Tuning a nanobody against an Acidaminococcus phage tail assembly protein

Our target was a phage tail assembly protein from Acidaminococcus, possibly a single domain of it: MAKKELDTVQNSAAEVEENVVVLHKPLADGTDKLVLDFERINGRTLISCEKQARKLDPAITVLALSQVYQALVAGAATNLKYDEVLNLSGKDFTALCLKAQGFLLQ

Our starting binder was this nanobody: EVQLVESGGGLVQAGGSLRLSCAASGSISDSYYMRWYRQAPGKQRELVASINFKGYTNYVDSVKGRFTISRDNAENTLYLQMNSLKPEDTAVYYCWDRGPFGNYEDYWGQGTQVTVSS

Modelled complex:
Amino acid sequence: MAKKELDTVQNSAAEVEENVVVLHKPLADGTDKLVLDFERINGRTLISCEKQARKLDPAITVLALSQVYQALVAGAATNLKYDEVLNLSGKDFTALCLKAQGFLLQ
Amino acid sequence: EVQLVESGGGLVQAGGSLRLSCAASGSISDSYYMRWYRQAPGKQRELVASINFKGYTNYVDSVKGRFTISRDNAENTLYLQMNSLKPEDTAVYYCWDRGPFGNYEDYWGQGTQVTVSS
């Protein structure tokens, strides 16, 4: 493999792995990876997610550690509705929420 | 609000090819996912293929290796190249798009008929 082609493959794999959840249970369309697009998340989105999270769980104390908030932010980053995020397998749901937590606490 | 208009359907013999187009009235560069669905008579609408903003594609098993989804942001158009068509592919094909972040309204086209004769 040419050096340029090898570098391209390595860069693509690393980029995919950084903000990617590999699903243990693929979606109905065969999607087995969710790419989280945190670059499109702005303050309006975060505030909208906060309003919804507090309606769902009025007892939230630390927003960035709320799994409800994390799921909503992850949903925004993957274009998934809240119910669609909740329907993921437990392992996939937890992995997705952890990615959102990392974004929120950085 | 996004309007989606499918075209390119028709009658084709088994083994043939068709290319479906879905023209969008708004910019598709803001879409995270675009998808093709199909619905055969008497059956539920099923997902066929999806493409995300990074260009990652997914297909149901029955069409893998035969269908290719693509999008052209400059033309505001989603495509489905359908090769090696089978009678089982006969259906109305629908384009689907969801709005930008924070707006989860689903937008559907009117559909285009694909009929594959044996």
């Amino acid at each position: 493999m040419a050096k340029k082609e090898l570098d391209t493959v390595q860069n693509s794999a690393a980029e995919v792995e950084e903000n990617v959840v590999v699903l243990h249970k693929p979606l109905a369309d065969g999607t087995d990876k969710l790419v989280l697009d945190f670059e499109r998340i702005n303050g309006r989105t975060l505030i909208s997610c906060e309003k919804q999270a507090r309606k769902l769980d009025p007892a939230i104390t630390v927003l960035a550690l709320s799994q409800v908030y994390q799921a909503l932010v992850a949903g925004a980053a993957t274009n998934l509705k809240y119910d669609e995020v909740l329907n993921l397998s437990g392992k996939d749901f937890t992995a997705l929420c952890l990615k959102a937590q990392g974004f929120l606490l950085q | 609000e996004v309007q989606l208009v499918e075209s390119g359907g028709g009658l084709v013999q088994a083994g043939g090819s068709l290319r479906l187009s879905c023209a969008a009235s708004g910019s598709i560069s803001d879409s995270y996912y675009m998808r093709w669905y199909r619905q055969a008579p008497g059956k539920q609408r099923e997902l066929v293929a999806s493409i995300n903003f990074k260009g990652y594609t997914n297909y149901v098993d029955s069409v893998k290796g035969r269908f290719t989804i693509s999008r052209d942001n400059a033309e505001n158009t989603l495509y489905l190249q359908m090769n090696s068509l089978k009678p089982e592919d006969t259906a109305v094909y629908y384009c689907w798009d969801r709005g930008p972040f924070g707006n989860y309204e689903d937008y559907w086209g009117q559909g285009t008929q694909v009929t594959v004769s044996s």

The site joined the target's loop and strand from Asp29 to Asp37 with Arg40 and the helices and loop between Gly75 and Glu84. Residues are numbered sequentially along each chain, not by an antibody scheme. Every structure and outcome here came from computation, and no affinity was measured. Each trial added mutations to the best design so far, which we will call the template.

We began with N52D+N58I, both in CDR2. The binder's Asn52 grazed target Val35, while Asn58 lay against target Gly30 and Thr31 and hydrogen bonded to the latter. In this mutant, predicted binding was diminished. No reliable pose emerged to explain why, and the starting design remained the template.

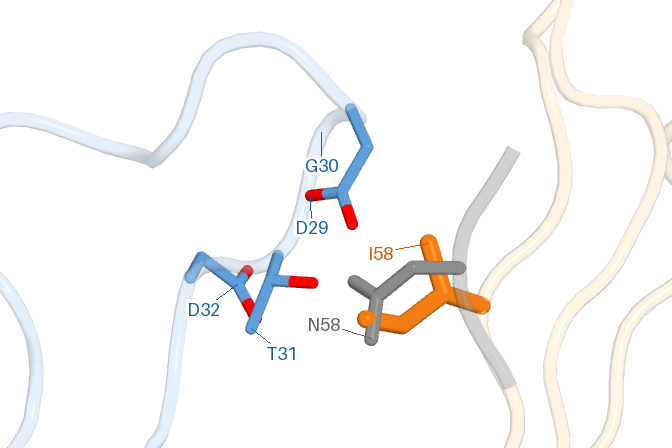
N58I is shown near target Gly30 and Thr31, with the old side chain gray, the new one orange and target residues blue. The close-ups each come from a single predicted structure, whose polar contacts are dashed; the discussion ignores those that don't recur across predictions.

The second trial was Y33W+N58I+G99D. Besides Asn58, it replaced Tyr33 in CDR1 and Gly99 in CDR3, both of which only brushed the target. The combination was predicted to improve binding, and it became the template. The pose shifted, putting Trp33 against target Val35 and Ile58 against target Lys33, while Asp99 found no steady partner. The binder's Tyr37 gained a hydrogen bond to target Asp29, and its Tyr32 lost one to Val35. More nonpolar surface against the strand may have helped, though no mutation can take the credit alone.

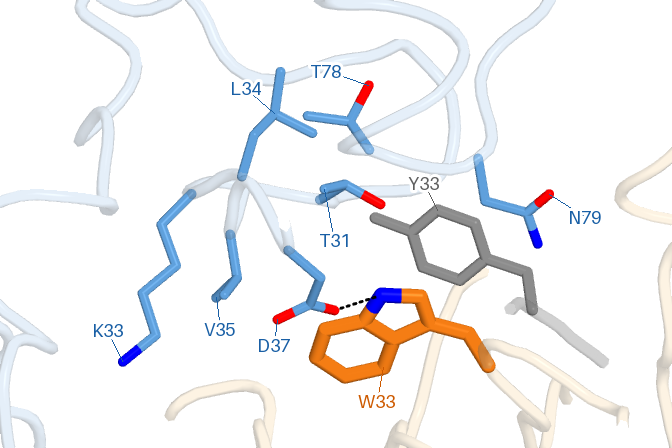
Y33W is shown among target Lys33, Leu34, Val35 and Asn79.

Next came D30Y+Y104V. Asp30 in CDR1 made a backbone hydrogen bond to target Arg40, and Tyr104 in CDR3 rested on target Leu80 and Lys81. What followed was a large predicted impairment, with no dependable pose. Valine may have been too short to cover that loop.

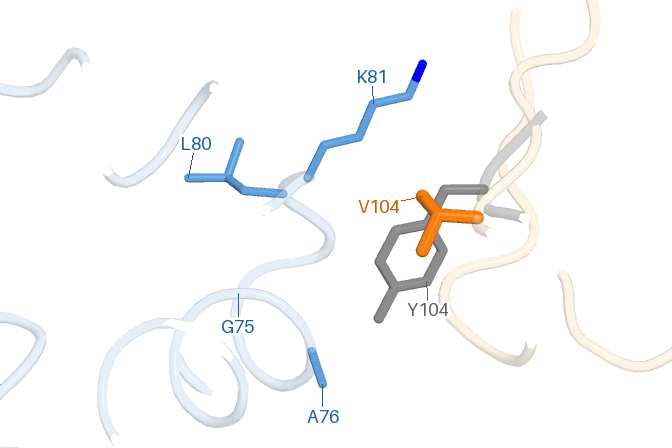
Y104V is shown beside target Leu80 and Lys81.

In W33T+K54R+I58Y, the outgoing Trp33 and Ile58 touched the target strand, and Lys54 in CDR2 formed a salt bridge with target Glu39. These mutations were expected to weaken the complex greatly, and the binder could not be placed with confidence. Arginine kept the charge, so the size changes along the strand seemed the likelier cause.

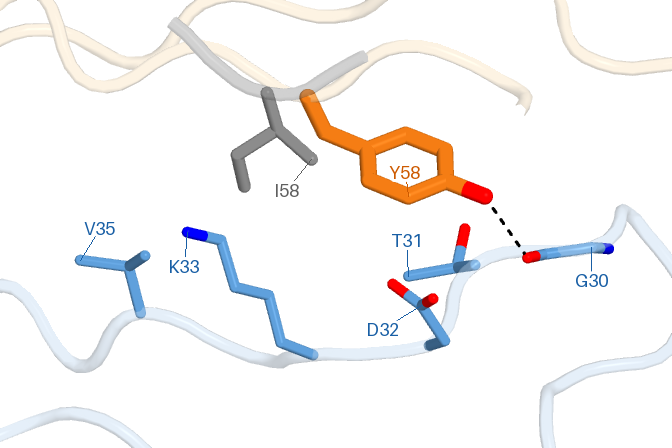
I58Y is shown near target Thr31, Lys33 and Val35.

The fifth trial, W33F+F53I, altered Trp33, which sat on target Val35, and Phe53 in CDR2, which spanned target Asp37, Glu39 and Arg40. With this pair, the modelled hold on the target loosened. The pose was uncertain, but two smaller side chains plausibly covered less surface.

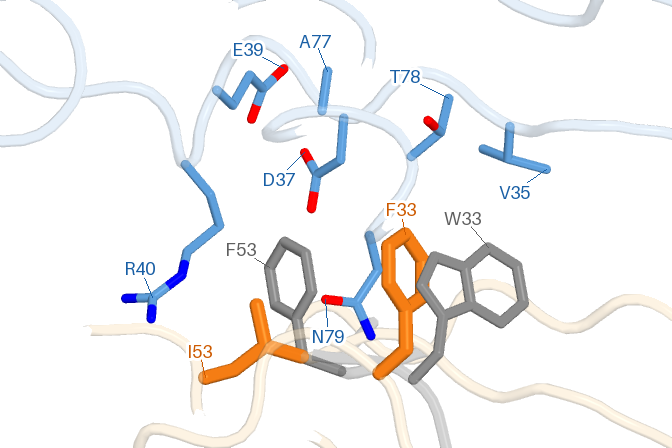
W33F and F53I are shown with target Val35, Asp37, Glu39 and Arg40.

R98K+Y104S took us to CDR3. Arg98 hydrogen bonded to the backbone of target Asn79 and formed a salt bridge with Glu84, despite lying near the positive Lys81, which the binder's Tyr104 also touched. Predicted binding of the mutant was sharply diminished, and no clear pose remained. Lysine lacks arginine's fan of hydrogen bond donors and serine has no ring, so either loss could have mattered.

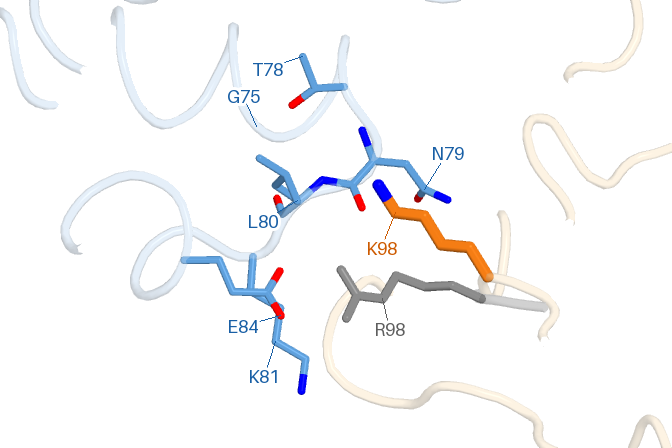
R98K is laid onto the template's pose beside target Asn79, Lys81 and Glu84.

Then came Y32R+F53V+I58T. Tyr32 in CDR1 hydrogen bonded to the target backbone at Asp37 and Ala77 and leaned on Arg40, while the binder's Phe53 and Ile58 lay around target Asp37 and Lys33. This set was predicted to impair binding severely. Without a trustworthy pose, we could only suspect lost packing, or repulsion between the new arginine and target Arg40.

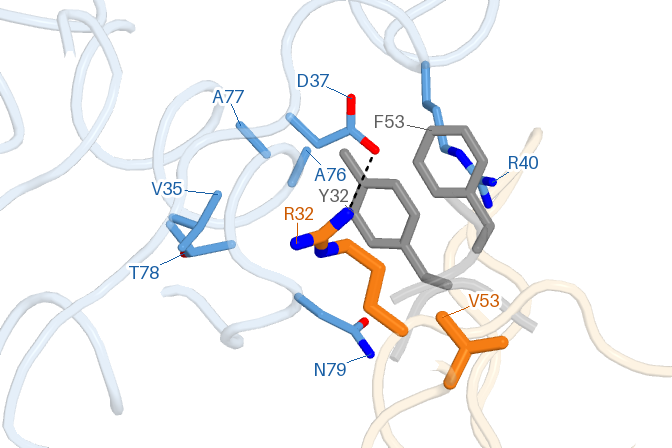
Y32R and F53V are shown near target Asp37, Arg40 and Ala77.

The binder was next changed by W33K+R98M, replacing the ring on target Val35 and the arginine that bridged target Asn79 and Glu84. The computed result was a large impairment, and the placement was unresolved. Methionine cannot form the salt bridge, and lysine was presumably a poor substitute for a broad ring.

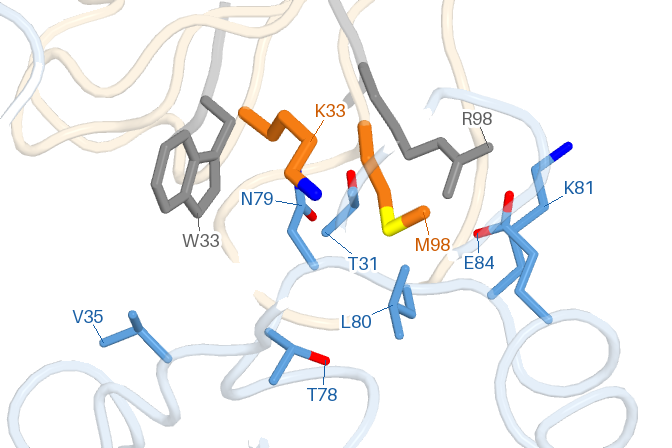
R98M and W33K are shown with target Val35, Asn79 and Glu84.

The ninth trial, Y56A+R98W, replaced the same arginine along with Tyr56 in CDR2, which touched target Val35. It was expected to weaken the complex substantially, and it gave no convincing pose. This suggested that bulk could not replace Arg98's polar contacts, although losing the tyrosine ring may also have contributed.

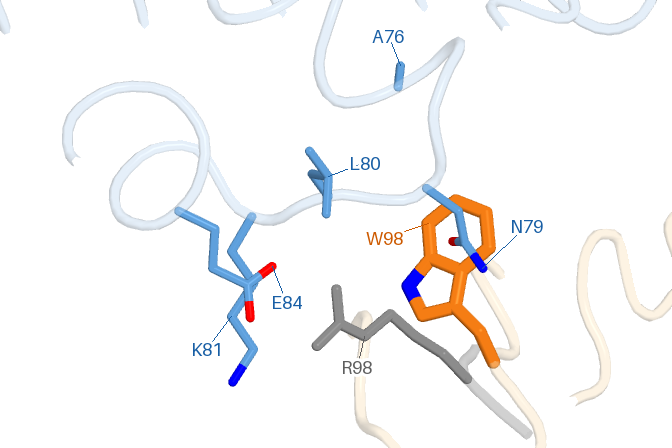
R98W is laid onto the template's pose near target Asn79, Lys81 and Glu84.

Still on the template from the second trial, we came to N52D+E105Y. Asn52 now hydrogen bonded to target Asp37, and Glu105 in CDR3 had no lasting contact. With these mutations, the predicted hold tightened greatly, giving us a new template. Yet Asp52 only skimmed target Val35, and Tyr105 had no steady partner. Elsewhere, the binder's Tyr32 regained its bond to the Val35 backbone, its Trp33 moved from Val35 onto target Leu34 and Asn79, and its framework Leu47 lost a backbone bond with target Asp29. The benefit may have come from this reseating. N52D and N58I had fared poorly together in the first trial, so their surroundings apparently mattered.

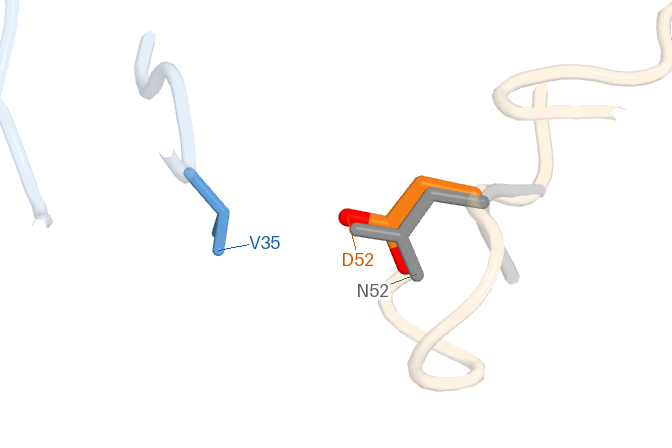
N52D is shown near target Val35, with the old binder laid onto the new pose.

P100T+Y104D followed. Pro100 in CDR3 lightly touched target Arg40 and Asn79, while Tyr104 covered target Asn79, Leu80 and Lys81. In this mutant, computed binding was greatly diminished. Thr100 hydrogen bonded to target Arg40, and the binder's Asp106 gained a salt bridge with Lys81. However, Asp104 reached only Lys81, Trp33 left target Leu34, and the binder's Asp99 lost a backbone hydrogen bond to Asn79. The new polar contacts apparently could not repay those losses.

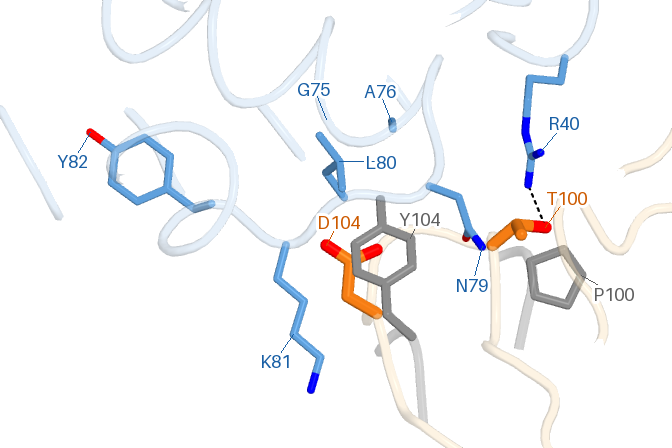
Y104D and P100T are shown with target Arg40, Asn79, Leu80 and Lys81.

The twelfth trial was Y32W+I58W+D99P. Tyr32 bonded to the backbone of target Val35, Ile58 now rested on target Gly30 and Thr31, and Asp99 had its bond to Asn79. The mutations were predicted to do major harm to binding, and no pose could be trusted. The tryptophans may have crowded the interface, and proline may have distorted CDR3.

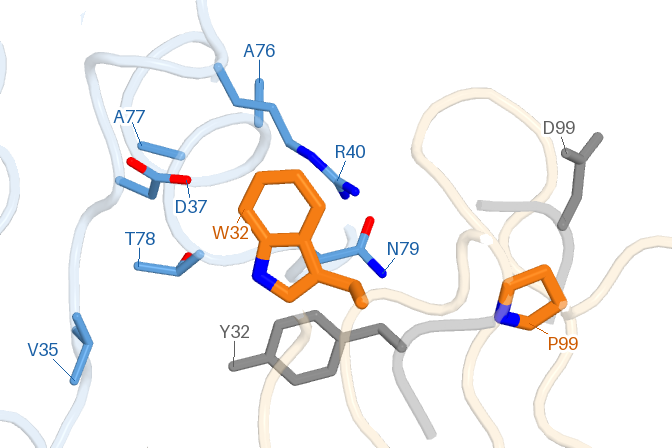
Y32W and D99P are shown near target Val35, Thr78 and Asn79.

Y32D+R98N+Y104W replaced the same Tyr32, together with the binder's partners for target Glu84 and the Leu80 loop. A large predicted impairment followed. The pose was again unsettled, but the short aspartate and asparagine likely could not reach their predecessors' hydrogen bond partners.

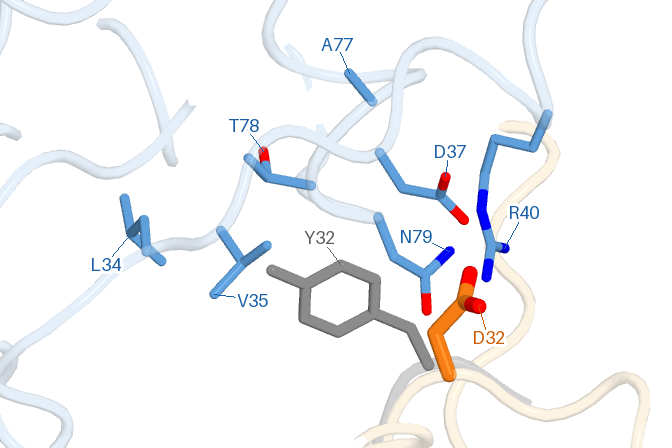
Y32D is laid onto the template's pose beside target Val35, Asp37 and Asn79.

Next was I58L+D99Q, at the residues contacting the target's Gly30 to Thr31 loop and Asn79, respectively. The pair was expected to weaken the complex considerably. Leu58 kept only Thr31, and Gln99 merely brushed Asn79, without the backbone bond. Those losses may have outweighed new contacts from the binder's Tyr32 and Phe101, though they hardly explained so large a drop.

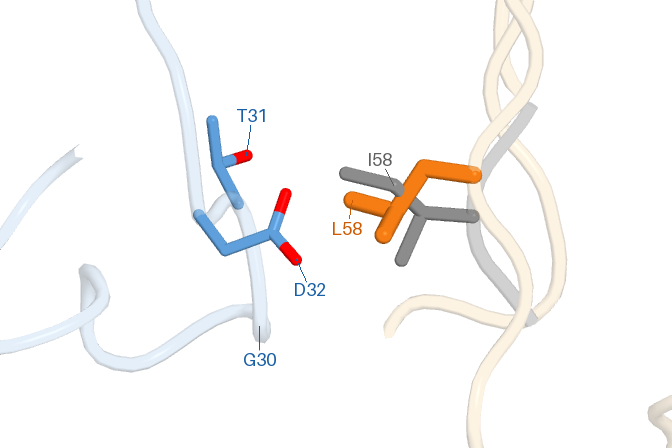
I58L is shown beside target Gly30, Thr31 and Asp32.

In W33V+I58N, the outgoing tryptophan lay against target Leu34, Asn79 and Leu80, and the isoleucine against Gly30 and Thr31. With this pair, the modelled hold loosened. Asn58 hydrogen bonded to the Gly30 backbone, but Val33 made no stable contact and Asp99 lost its bond to Asn79. Valine was probably too small to span the target's strand and loop.

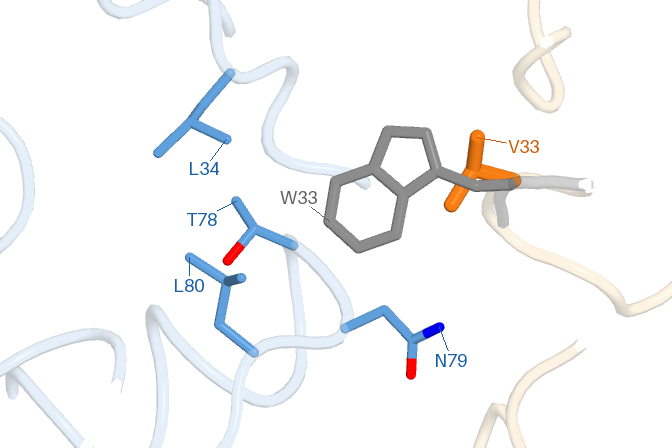
W33V is shown among target Leu34, Thr78, Asn79 and Leu80.

Then came S29A+R35K, both in CDR1. Ser29 had no steady contact in this template, and Arg35 formed a salt bridge with target Asp29. Predicted binding of the mutant was enhanced, and it became the template. Lys35 kept the salt bridge and Ala29 remained without a partner, so the contacts did not explain the gain.

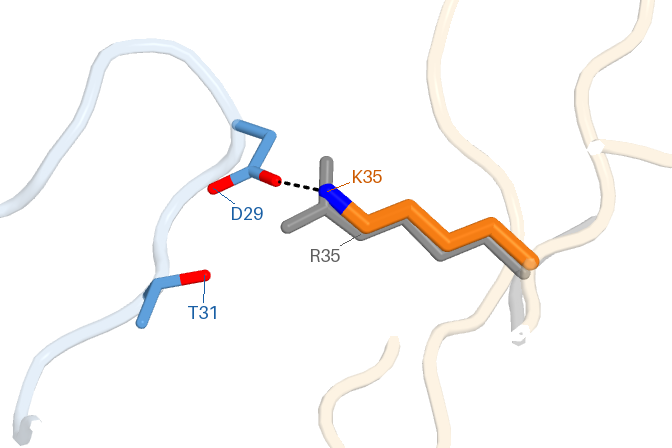
R35K is shown near target Asp29 and Thr31.

That design was the best overall, carrying S29A+Y33W+R35K+N52D+N58I+G99D+E105Y. It had a confidently modelled interface and was predicted to bind far better than the start: EVQLVESGGGLVQAGGSLRLSCAASGSIADSYWMKWYRQAPGKQRELVASIDFKGYTIYVDSVKGRFTISRDNAENTLYLQMNSLKPEDTAVYYCWDRDPFGNYYDYWGQGTQVTVSS

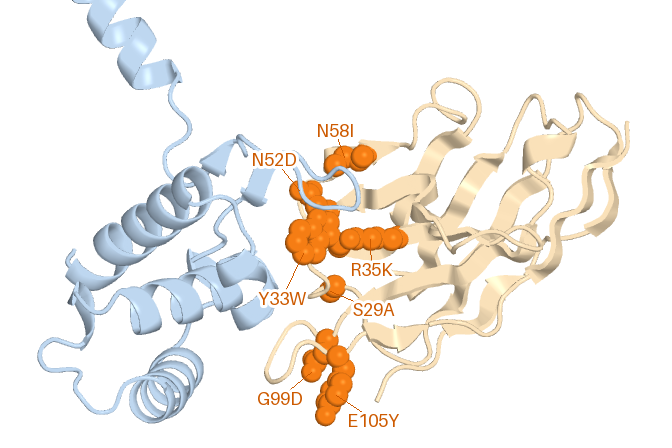
The whole final complex is shown with the target pale blue, the binder pale orange and side chains that differ from the start as orange spheres.

So what did this target want from a binder? The predictions favored aromatic side chains over its strand and its Asn79 to Lys81 loop. The binder's Tyr32 bonded to the target's Val35 backbone, Trp33 spanned target Leu34, Asn79 and Leu80, and Tyr104 covered target Leu80 and Lys81. In CDR2, Phe53 lay on target Val35 and Asp37, Tyr56 bonded to target Asp32, and the nonpolar Ile58 met target Thr31. The predictions also favored positive partners for the target's acids, Arg98 for Glu84 and Lys35 for Asp29, along with backbone hydrogen bonds linking the binder's Asp30 and Asp99 to target Arg40 and Asn79.

They disfavored designs that shrank those aromatic residues, replaced Arg98 or disturbed Asp99, even when new contacts appeared elsewhere. Because mutations always came in groups, these preferences remained inferences about individual positions.